Engineer: The target is a cupin type-2 domain-containing protein: MKKYFIQNNPFVVPTTDGKLIEEHHGLATTKNKELSIAHMIAPPGWSEPFQTPEFDEYTYIIKGKKQFIIENEKIILEAGQSIKIEKNTRVQYSNPFDEACEYIAICTPSFSMDLVHREEK

The starting nanobody is: EVQLVESGGGLVQPGGSLTLSCAASGFTISPYVMAWYRQAPGKKRELVAGINSGGNTFYMDSVKGRFTISRDNAKNSVYLQMNSLRAEDTAVYYCAAWGLIRGKLEFYWGQGTLVTVSS

Modelled complex:
């Protein structure tokens, strides 16, 4: 029995806004509930509605910039920076810049649509 | 050399139609998201329409029902059919492509084609 698992076939999550999401570990792939890891691309000009997730989310920026709005504060992270957003925090994610943003998102517990509580557009 | 080359822009009257084309060279579009952006004078470049590698489409609200994006992977091309054009659609339209290819982000812009909607 192997002590490790290499994800060579991440799940490409269907999206309706041009964002690319590859889940490497989580409910759609490894079925673990404790933590999910996704590799993401947000194209230039992308945004999501505000959301108030029931999970903690860590974001590490690989390339480009990502904007966060939390409690009326605008926060911009650049490549090499990371943020932890505690569960039950209302946040909006966007990439209002002219370069695509590549990042890793880690959620605990694992991401699911039931936990995300994204507001309507 | 990677290139996206747009064509089909021009002057059209309100209510008219245009078809924009984007031909890709130096790479194969099949695994990429293909999209059209536009930039009006003095405004930010905005995403107009896109189509994923699996054929799923998305549109900005103001163009839904009027614009249709399509892709032809065999011709390495993507198209934007623009109907019921309005003055507010006047902009430079840019083709774009992005993908996560073997774990690496790839993103390309075209050079743009001008669409003018005027009486």
């Amino acid at each position: 029995m192997k002590k490790y698992f290499i994800q060579n076939n991440p799940f490409v999550v269907p999206t309706t806004d041009g964002k690319l999401i590859e889940e490497h570990h989580g409910l759609a792939t490894t079925k673990n509930k404790e933590l999910s890891i996704a590799h993401m691309i947000a194209p230039p000009g992308w945004s999501e509605p505000f959301q108030t997730p029931e999970f903690d989310e860590y974001t590490y920026i690989i390339k480009g910039k990502k904007q966060f709005i939390i409690e009326n504060e605008k926060i911009i992270l650049e490549a090499g920076q990371s943020i932890k957003i505690e569960k039950n925090t209302r946040v909006q994610y966007s990439n209002p810049f002219d370069e695509a943003c590549e990042y890793i998102a880690i959620c605990t517990p694992s991401f699911s649509m039931d936990l995300v509580h994204r507001e309507e557009k | 050399e990677v290139q996206l080359v747009e064509s089909g822009g021009g002057l059209v009257q309100p209510g008219g139609s245009l078809t924009l084309s984007c031909a890709a060279s130096g790479f194969t579009i099949s695994p990429y998201v293909m999209a059209w952006y536009r930039q009006a004078p003095g405004k930010k470049r905005e995403l107009v329409a896109g189509i994923n590698s699996g054929g799923n489409t998305f549109y900005m609200d103001s163009v839904k029902g009027r614009f249709t994006i399509s892709r032809d992977n065999a011709k390495n091309s993507v198209y934007l059919q623009m109907n019921s054009l309005r003055a507010e659609d006047t902009a430079v339209y840019y083709c774009a492509a992005w993908g996560l290819i073997r774990g690496k982000l790839e993103f390309y812009w075209g050079q743009g084609t001008l669409v003018t909607v005027s009486s």

Where do they meet?

Analyst: On target loops around Gly18, Pro44 and Ala100, and strands bearing His39, Ile41 and Glu102. The binder uses all three CDR loops, plus framework Tyr37 and Trp109. Numbering is sequential along each chain, without an antibody scheme. The structures, and every verdict on whether binding rises, falls or holds, are computed rather than measured.

Engineer: What does Val33Ala do in the binder's CDR1?

Analyst: It is strongly disfavored by the calculation. Valine rests against target Leu20, and with alanine no reliable binding arrangement emerges. Removing two methyl groups may cost that contact or loosen support for neighboring binder loops.

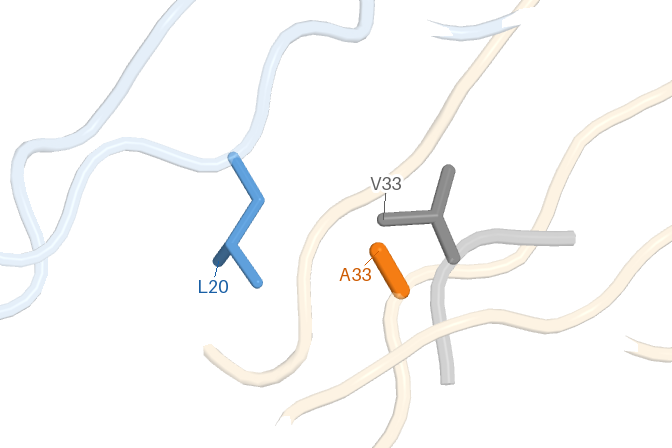
Val33Ala beside target Leu20, with the old side chain gray, the new one orange and the target blue. Only one of the repeated predictions is pictured each time, with dashes for its possible hydrogen bonds; only those that persist from model to model count as bonds in the text.

Engineer: And Asn52Phe, in CDR2?

Analyst: It is predicted to bind better and becomes the parent sequence. Asparagine only grazes target Thr15, whereas phenylalanine lies against Gly18, where the lack of a side chain may let a flat ring approach the backbone. Binder Trp98 gains target Ile41 and binder Leu105 gains target Lys63, although binder Val33 and Trp98 both leave target Leu20.

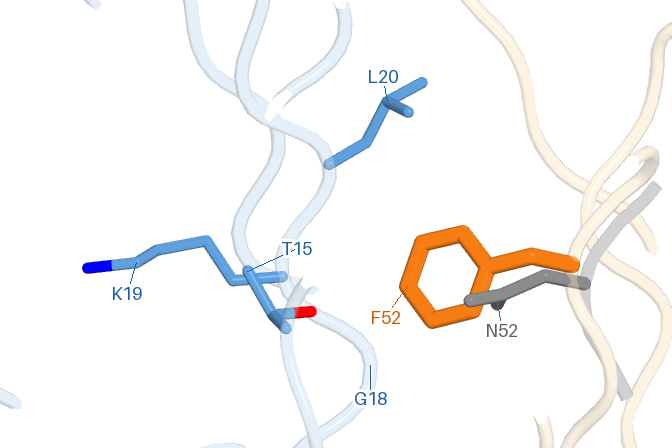
Asn52Phe with target Thr15, Gly18, Lys19 and Leu20.

Engineer: How about Asn56Trp + Gly99Val, in CDR2 and CDR3?

Analyst: The pair comes out far behind in the prediction, with no dependable placement. In the parent sequence, Asn56 has no stable contact, and Gly99 just brushes target Leu20 and Ile41. Valine could crowd that spot or restrict the loop, but the bulky tryptophan could also be responsible.

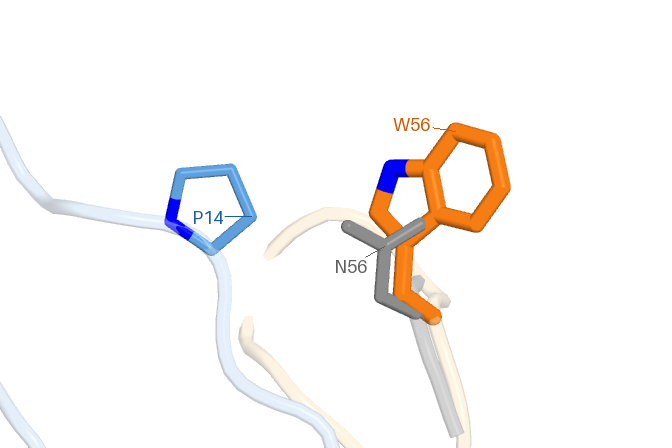
Asn56Trp, overlaid on the parent pose, near target Pro14.

Engineer: What happens with Phe52Thr?

Analyst: The predicted effect is large and negative, so Phe52 stays. Threonine trades packing on target Gly18 for a glancing touch on Thr15. Binder Trp98 moves from target Ile41 back to Leu20, and binder Leu105 loses target Lys63 and Ala100. This suggests that position 52 influences how CDR3 sits.

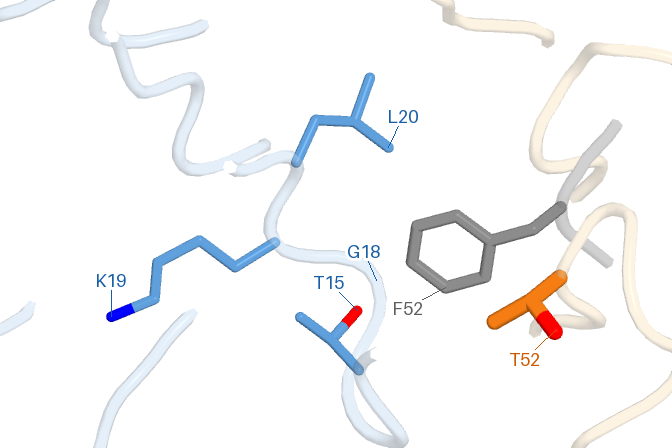
Phe52Thr with target Thr15, Gly18, Lys19 and Leu20.

Engineer: The next round is Asn56Asp + Leu105Asn.

Analyst: That is expected to be a weaker binder. Position 56 has no lasting contact either way. In CDR3, Leu105 touches target Ile41, Lys63, Ala100 and Glu102, while asparagine keeps only Ile41 and Glu102. A polar amide probably covers this patch's hydrocarbon surfaces less well, though the added charge at 56 may matter too.

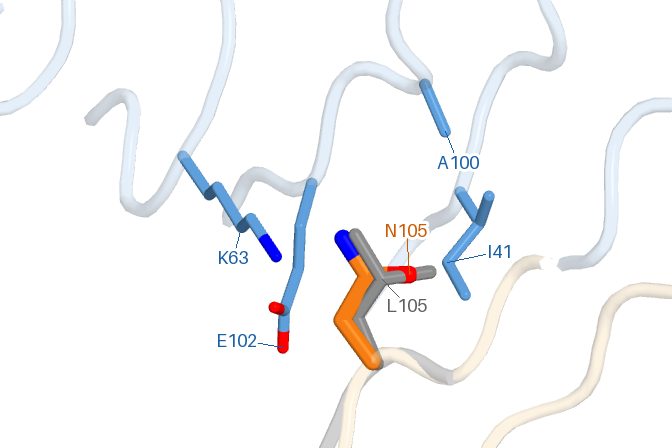
Leu105Asn among target Ile41, Lys63, Ala100 and Glu102.

Engineer: What about Gly99Trp + Phe107Met, both in CDR3?

Analyst: They are predicted to bind much worse, and no convincing complex forms. The largest side chain replaces a glycine close to target Leu20 and Ile41, while a flexible chain replaces the ring against target Pro44 and Ala100. Crowding and lost packing are both plausible.

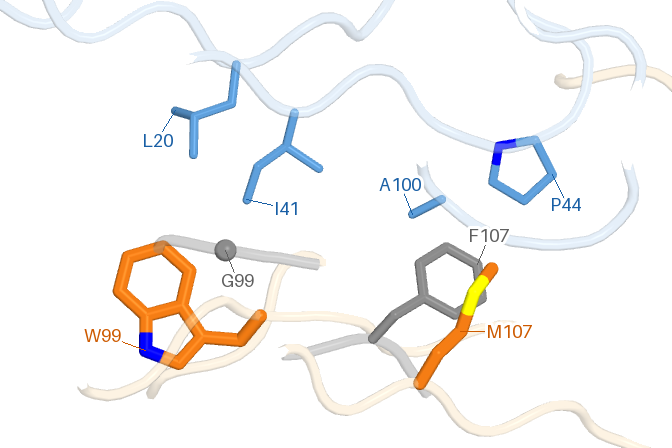
Gly99Trp + Phe107Met with target Leu20, Ile41, Pro44 and Ala100.

Engineer: And Phe107Leu alone?

Analyst: The calculation disfavors it heavily and cannot place the binder with confidence. Leucine is still hydrophobic, but its branched shape apparently cannot stand in for the ring on target Pro44 and Ala100.

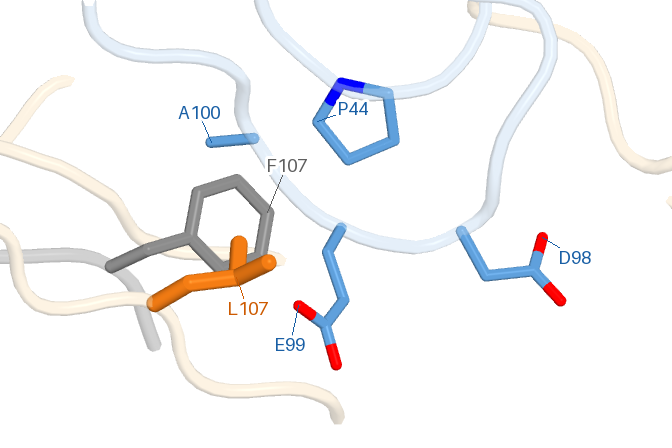
Phe107Leu near target Pro44, Asp98, Glu99 and Ala100.

Engineer: How does Phe52Leu + Phe107Thr fare?

Analyst: It comes out ahead in the prediction, and both mutations enter the parent sequence. Leu52 gives up target Gly18 and holds no steady contact. Thr107 exchanges the ring's packing for contact with target Glu99 and a hydrogen bond to the Ala100 backbone. A small hydroxyl-bearing residue may suit this loop's polar backbone in a way leucine cannot.

The binder also shifts. Its Trp98 gains target Pro44 and Ala100, and its Leu105 backbone hydrogen-bonds to target Lys63. In return, Trp98 loses its packing and hydrogen bond at target Gly18, and binder Phe58 leaves target Thr16. This round alone cannot divide the credit between the mutations.

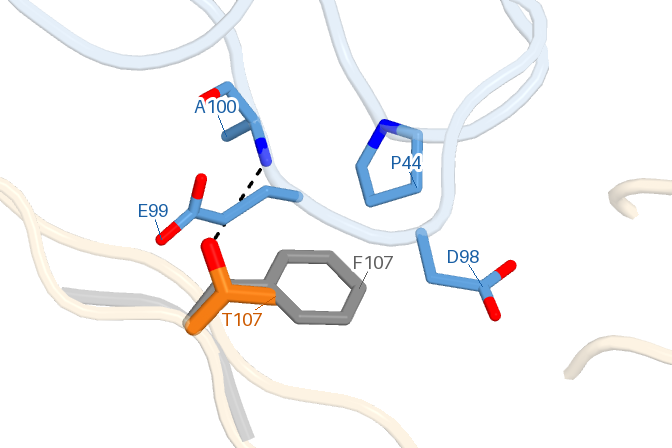
Phe107Thr near target Pro44, Asp98, Glu99 and Ala100, with the old binder overlaid on the new pose.

Engineer: What follows from Lys104Arg + Thr107Phe, in CDR3?

Analyst: A much weaker binder is expected. Neither residue at 104 engages the target steadily. Phe107 returns to target Pro44 and Ala100, which binder Trp98 vacates, and the hydrogen bonds to target Ala100 and Lys63 disappear. Renewed contacts with target Thr16, Gly18 and Leu20 apparently do not compensate.

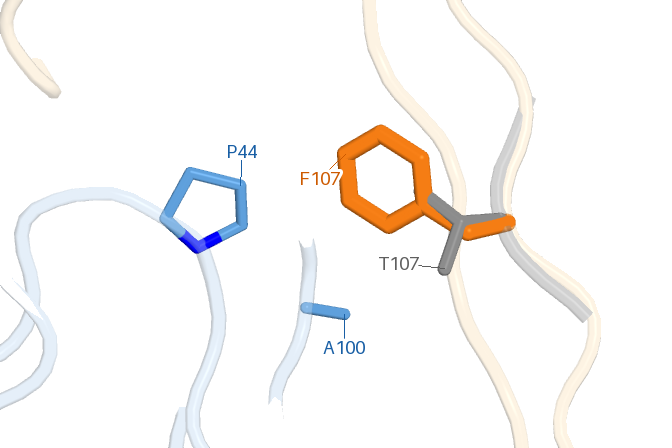
Thr107Phe with target Pro44 and Ala100, the old binder superimposed on the new pose.

Engineer: And Trp98Met + Thr107Arg?

Analyst: The predicted effect is strongly negative, leaving no trustworthy pose. Methionine lacks the broad ring that covers target Pro43, Pro44 and Ala100. Arginine may be too long for threonine's place against the backbone, despite the acidic target residues nearby.

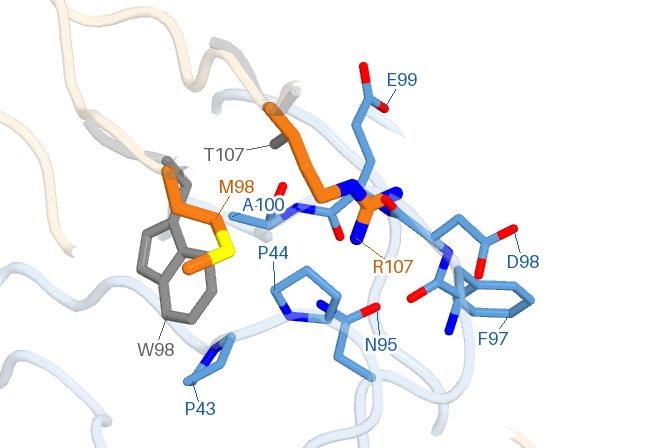
Trp98Met + Thr107Arg, overlaid on the parent pose, with target residues including Pro43, Pro44, Glu99 and Ala100.

Engineer: What about Phe58Asn + Thr107Phe?

Analyst: That falls far behind in the prediction, with no settled arrangement. In CDR2, Phe58 lies against target Asp17 and Gly18, and asparagine offers much less surface. With Thr107 also replaced, the hold on two separate target loops may suffer at once.

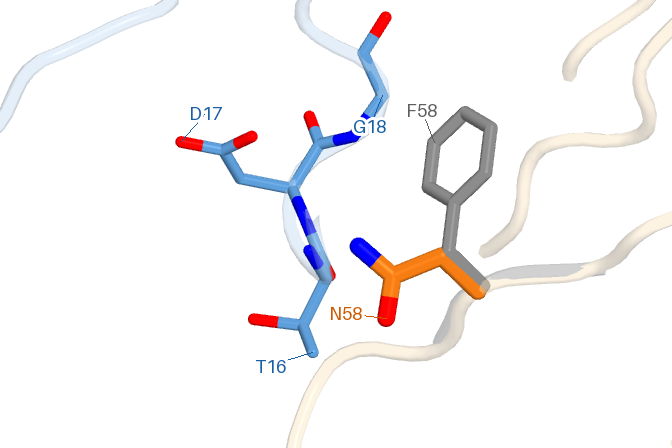
Phe58Asn, overlaid on the parent pose, beside target Thr16, Asp17 and Gly18.

Engineer: And Thr57Pro + Thr107Phe?

Analyst: It is sharply disfavored by the calculation, and its placement is uncertain. Binder Thr57 has no consistent target contact, but proline restricts the backbone and could distort CDR2 beside Phe58. The threonine that bonds to target Ala100 is gone as well.

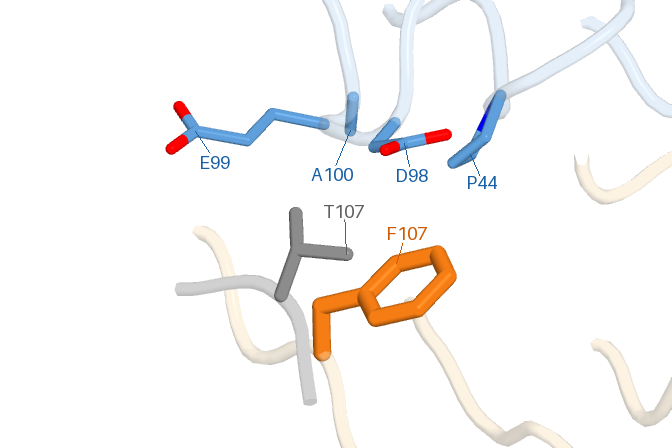
Thr107Phe near target Pro44, Asp98, Glu99 and Ala100.

Engineer: What does Thr107Phe do by itself?

Analyst: It is predicted to bind worse, which isolates threonine's advantage when Leu52 is present. The ring takes over target Pro44 and Ala100 from binder Trp98, which returns to target Gly18, while binder Phe58 regains target Thr16. The hydrogen bonds to target Ala100 and Lys63 are lost, a likely cost. The earlier pairs containing this mutation fare worse still, suggesting that their partner mutations add harm, though the contacts do not explain why for Lys104Arg.

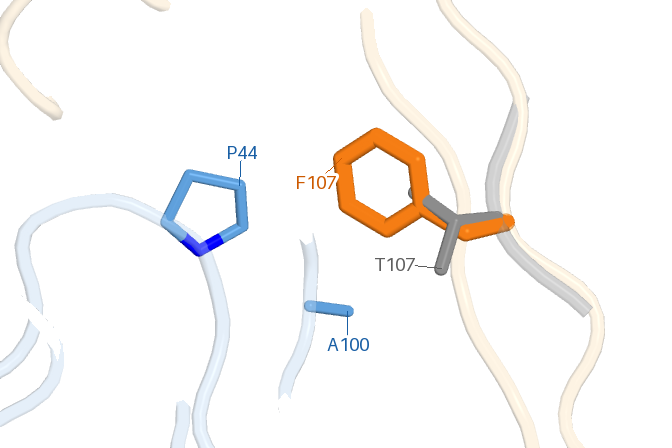
Thr107Phe against target Pro44 and Ala100, with the old binder placed on the new pose.

Engineer: How about Leu100Ile + Thr107Phe?

Analyst: The pair is expected to bind far more weakly. In CDR3, Leu100 only skims target His39, Ile41 and Glu102, while isoleucine packs against Glu22, His39 and Ile41. Binder Lys44 also gains a hydrogen bond to the backbone of target Pro96. Yet the bonds to target Ala100 and Lys63 vanish again, so new contacts need not mean a better design. They leave the size of the drop unexplained.

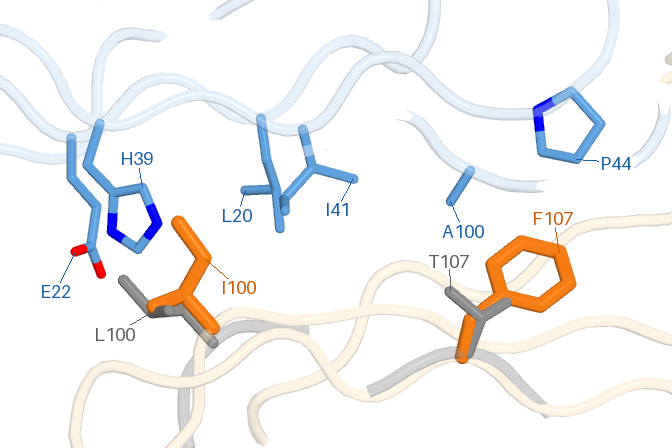
Leu100Ile + Thr107Phe with target Leu20, Glu22, His39, Ile41, Pro44 and Ala100, the old binder overlaid on the new pose.

Engineer: And Trp98Val + Thr107Phe?

Analyst: The calculation strongly disfavors it and finds no reliable docking. Valine is probably too short to span target Pro43, Pro44 and Ala100 as tryptophan does, compounding the loss of Thr107's hydrogen bond.

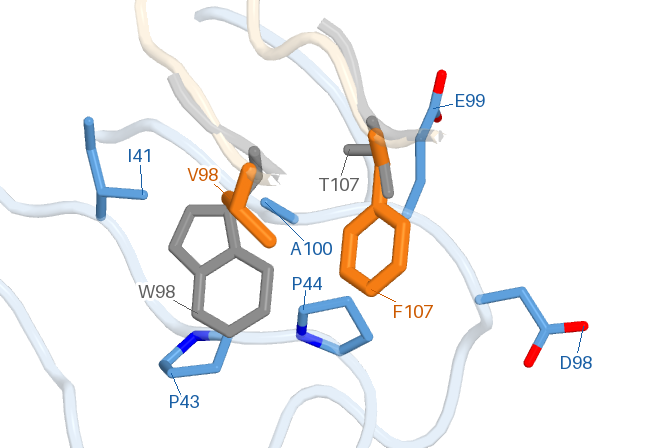
Trp98Val + Thr107Phe, overlaid on the parent pose, with target Ile41, Pro43, Pro44, Asp98, Glu99 and Ala100.

Engineer: What is the result of Leu100Tyr + Leu105Gln?

Analyst: Much worse predicted binding, without a credible pose. Leu105 nestles among target Ile41, Lys63, Ala100, Cys101 and Glu102, where polar glutamine may fit poorly. Tyrosine at 100 might also crowd target His39 and Ile41, and the two effects cannot be separated.

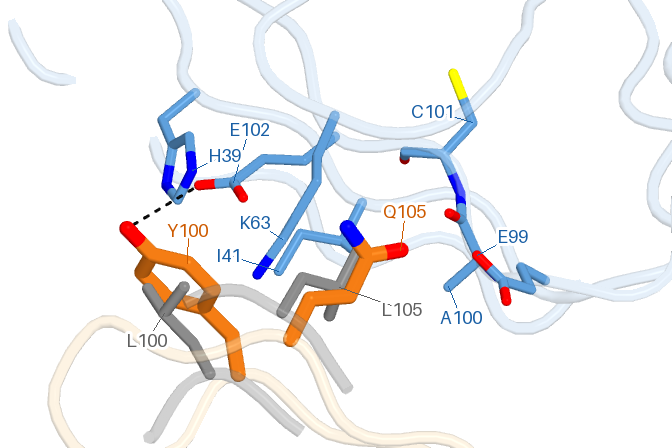
Leu100Tyr + Leu105Gln with target His39, Ile41, Lys63 and Glu99 through Glu102.

Engineer: And Trp98Tyr + Leu105Phe?

Analyst: This lands far behind in the prediction. Tyr98 keeps target Pro43 and hydrogen-bonds to the Gly18 backbone, but loses Pro44 and Ala100. Phe105 retains most of leucine's neighbors, without target Cys101 or the bond to Lys63. The binder shifts, gaining target Thr16, Leu20 and Pro96, while its Thr107 and Trp109 lose their bonds to the backbone of target Ala100 and Asp98. Exact shape seems to matter beyond broad chemical similarity.

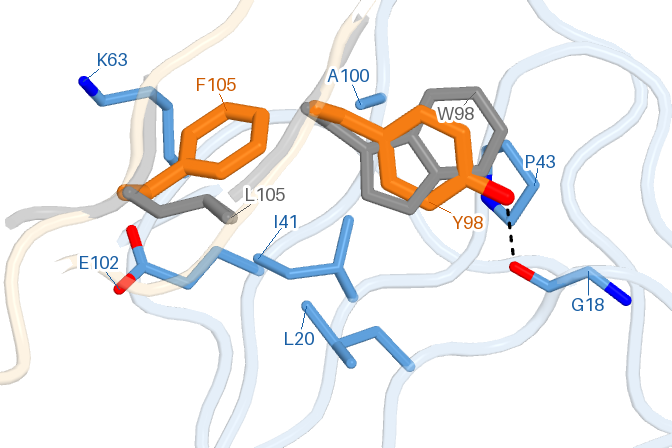
Trp98Tyr + Leu105Phe with target Gly18, Leu20, Ile41, Pro43, Lys63, Ala100 and Glu102, the old binder overlaid on the new pose.

Engineer: Which design ranks highest overall?

Analyst: The one carrying Asn52Leu + Phe107Thr relative to the start. It is predicted to bind far better than the starting nanobody, with a confidently modelled interface: EVQLVESGGGLVQPGGSLTLSCAASGFTISPYVMAWYRQAPGKKRELVAGILSGGNTFYMDSVKGRFTISRDNAKNSVYLQMNSLRAEDTAVYYCAAWGLIRGKLETYWGQGTLVTVSS

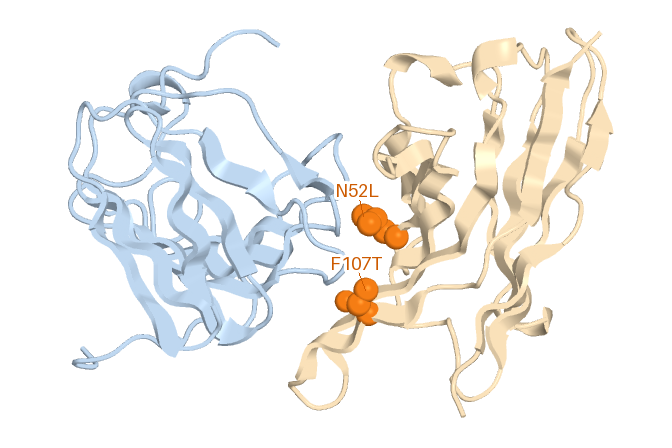
The final complex, with the target pale blue, the binder pale orange and side chains that differ from the start as orange spheres.

Engineer: So what does this target want from a binder?

Analyst: The predictions favor a CDR3 that combines fitted hydrophobic packing with hydrogen bonds to the target's backbone. That means tryptophan at 98 over target Pro43, Pro44 and Ala100, leucine at 105 in the patch around target Ile41 and Lys63, and small, polar threonine at 107 bonding to target Ala100. Binder aromatics surround them: Phe58 meets target Asp17 and Gly18, while Tyr37 and Trp109 both lean on target Pro44 and bond to the backbone of Pro44 and Asp98, respectively. Position 52 seems to influence the pose, although its leucine needs no steady contact and is never assessed alone.

The predictions argue against shrinking binder Val33, or putting phenylalanine back at 107 alongside Leu52. On the less certain evidence of paired mutations, they also disfavor bulk at 99, smaller residues at 98, polar residues at 58 or 105, and proline at 57.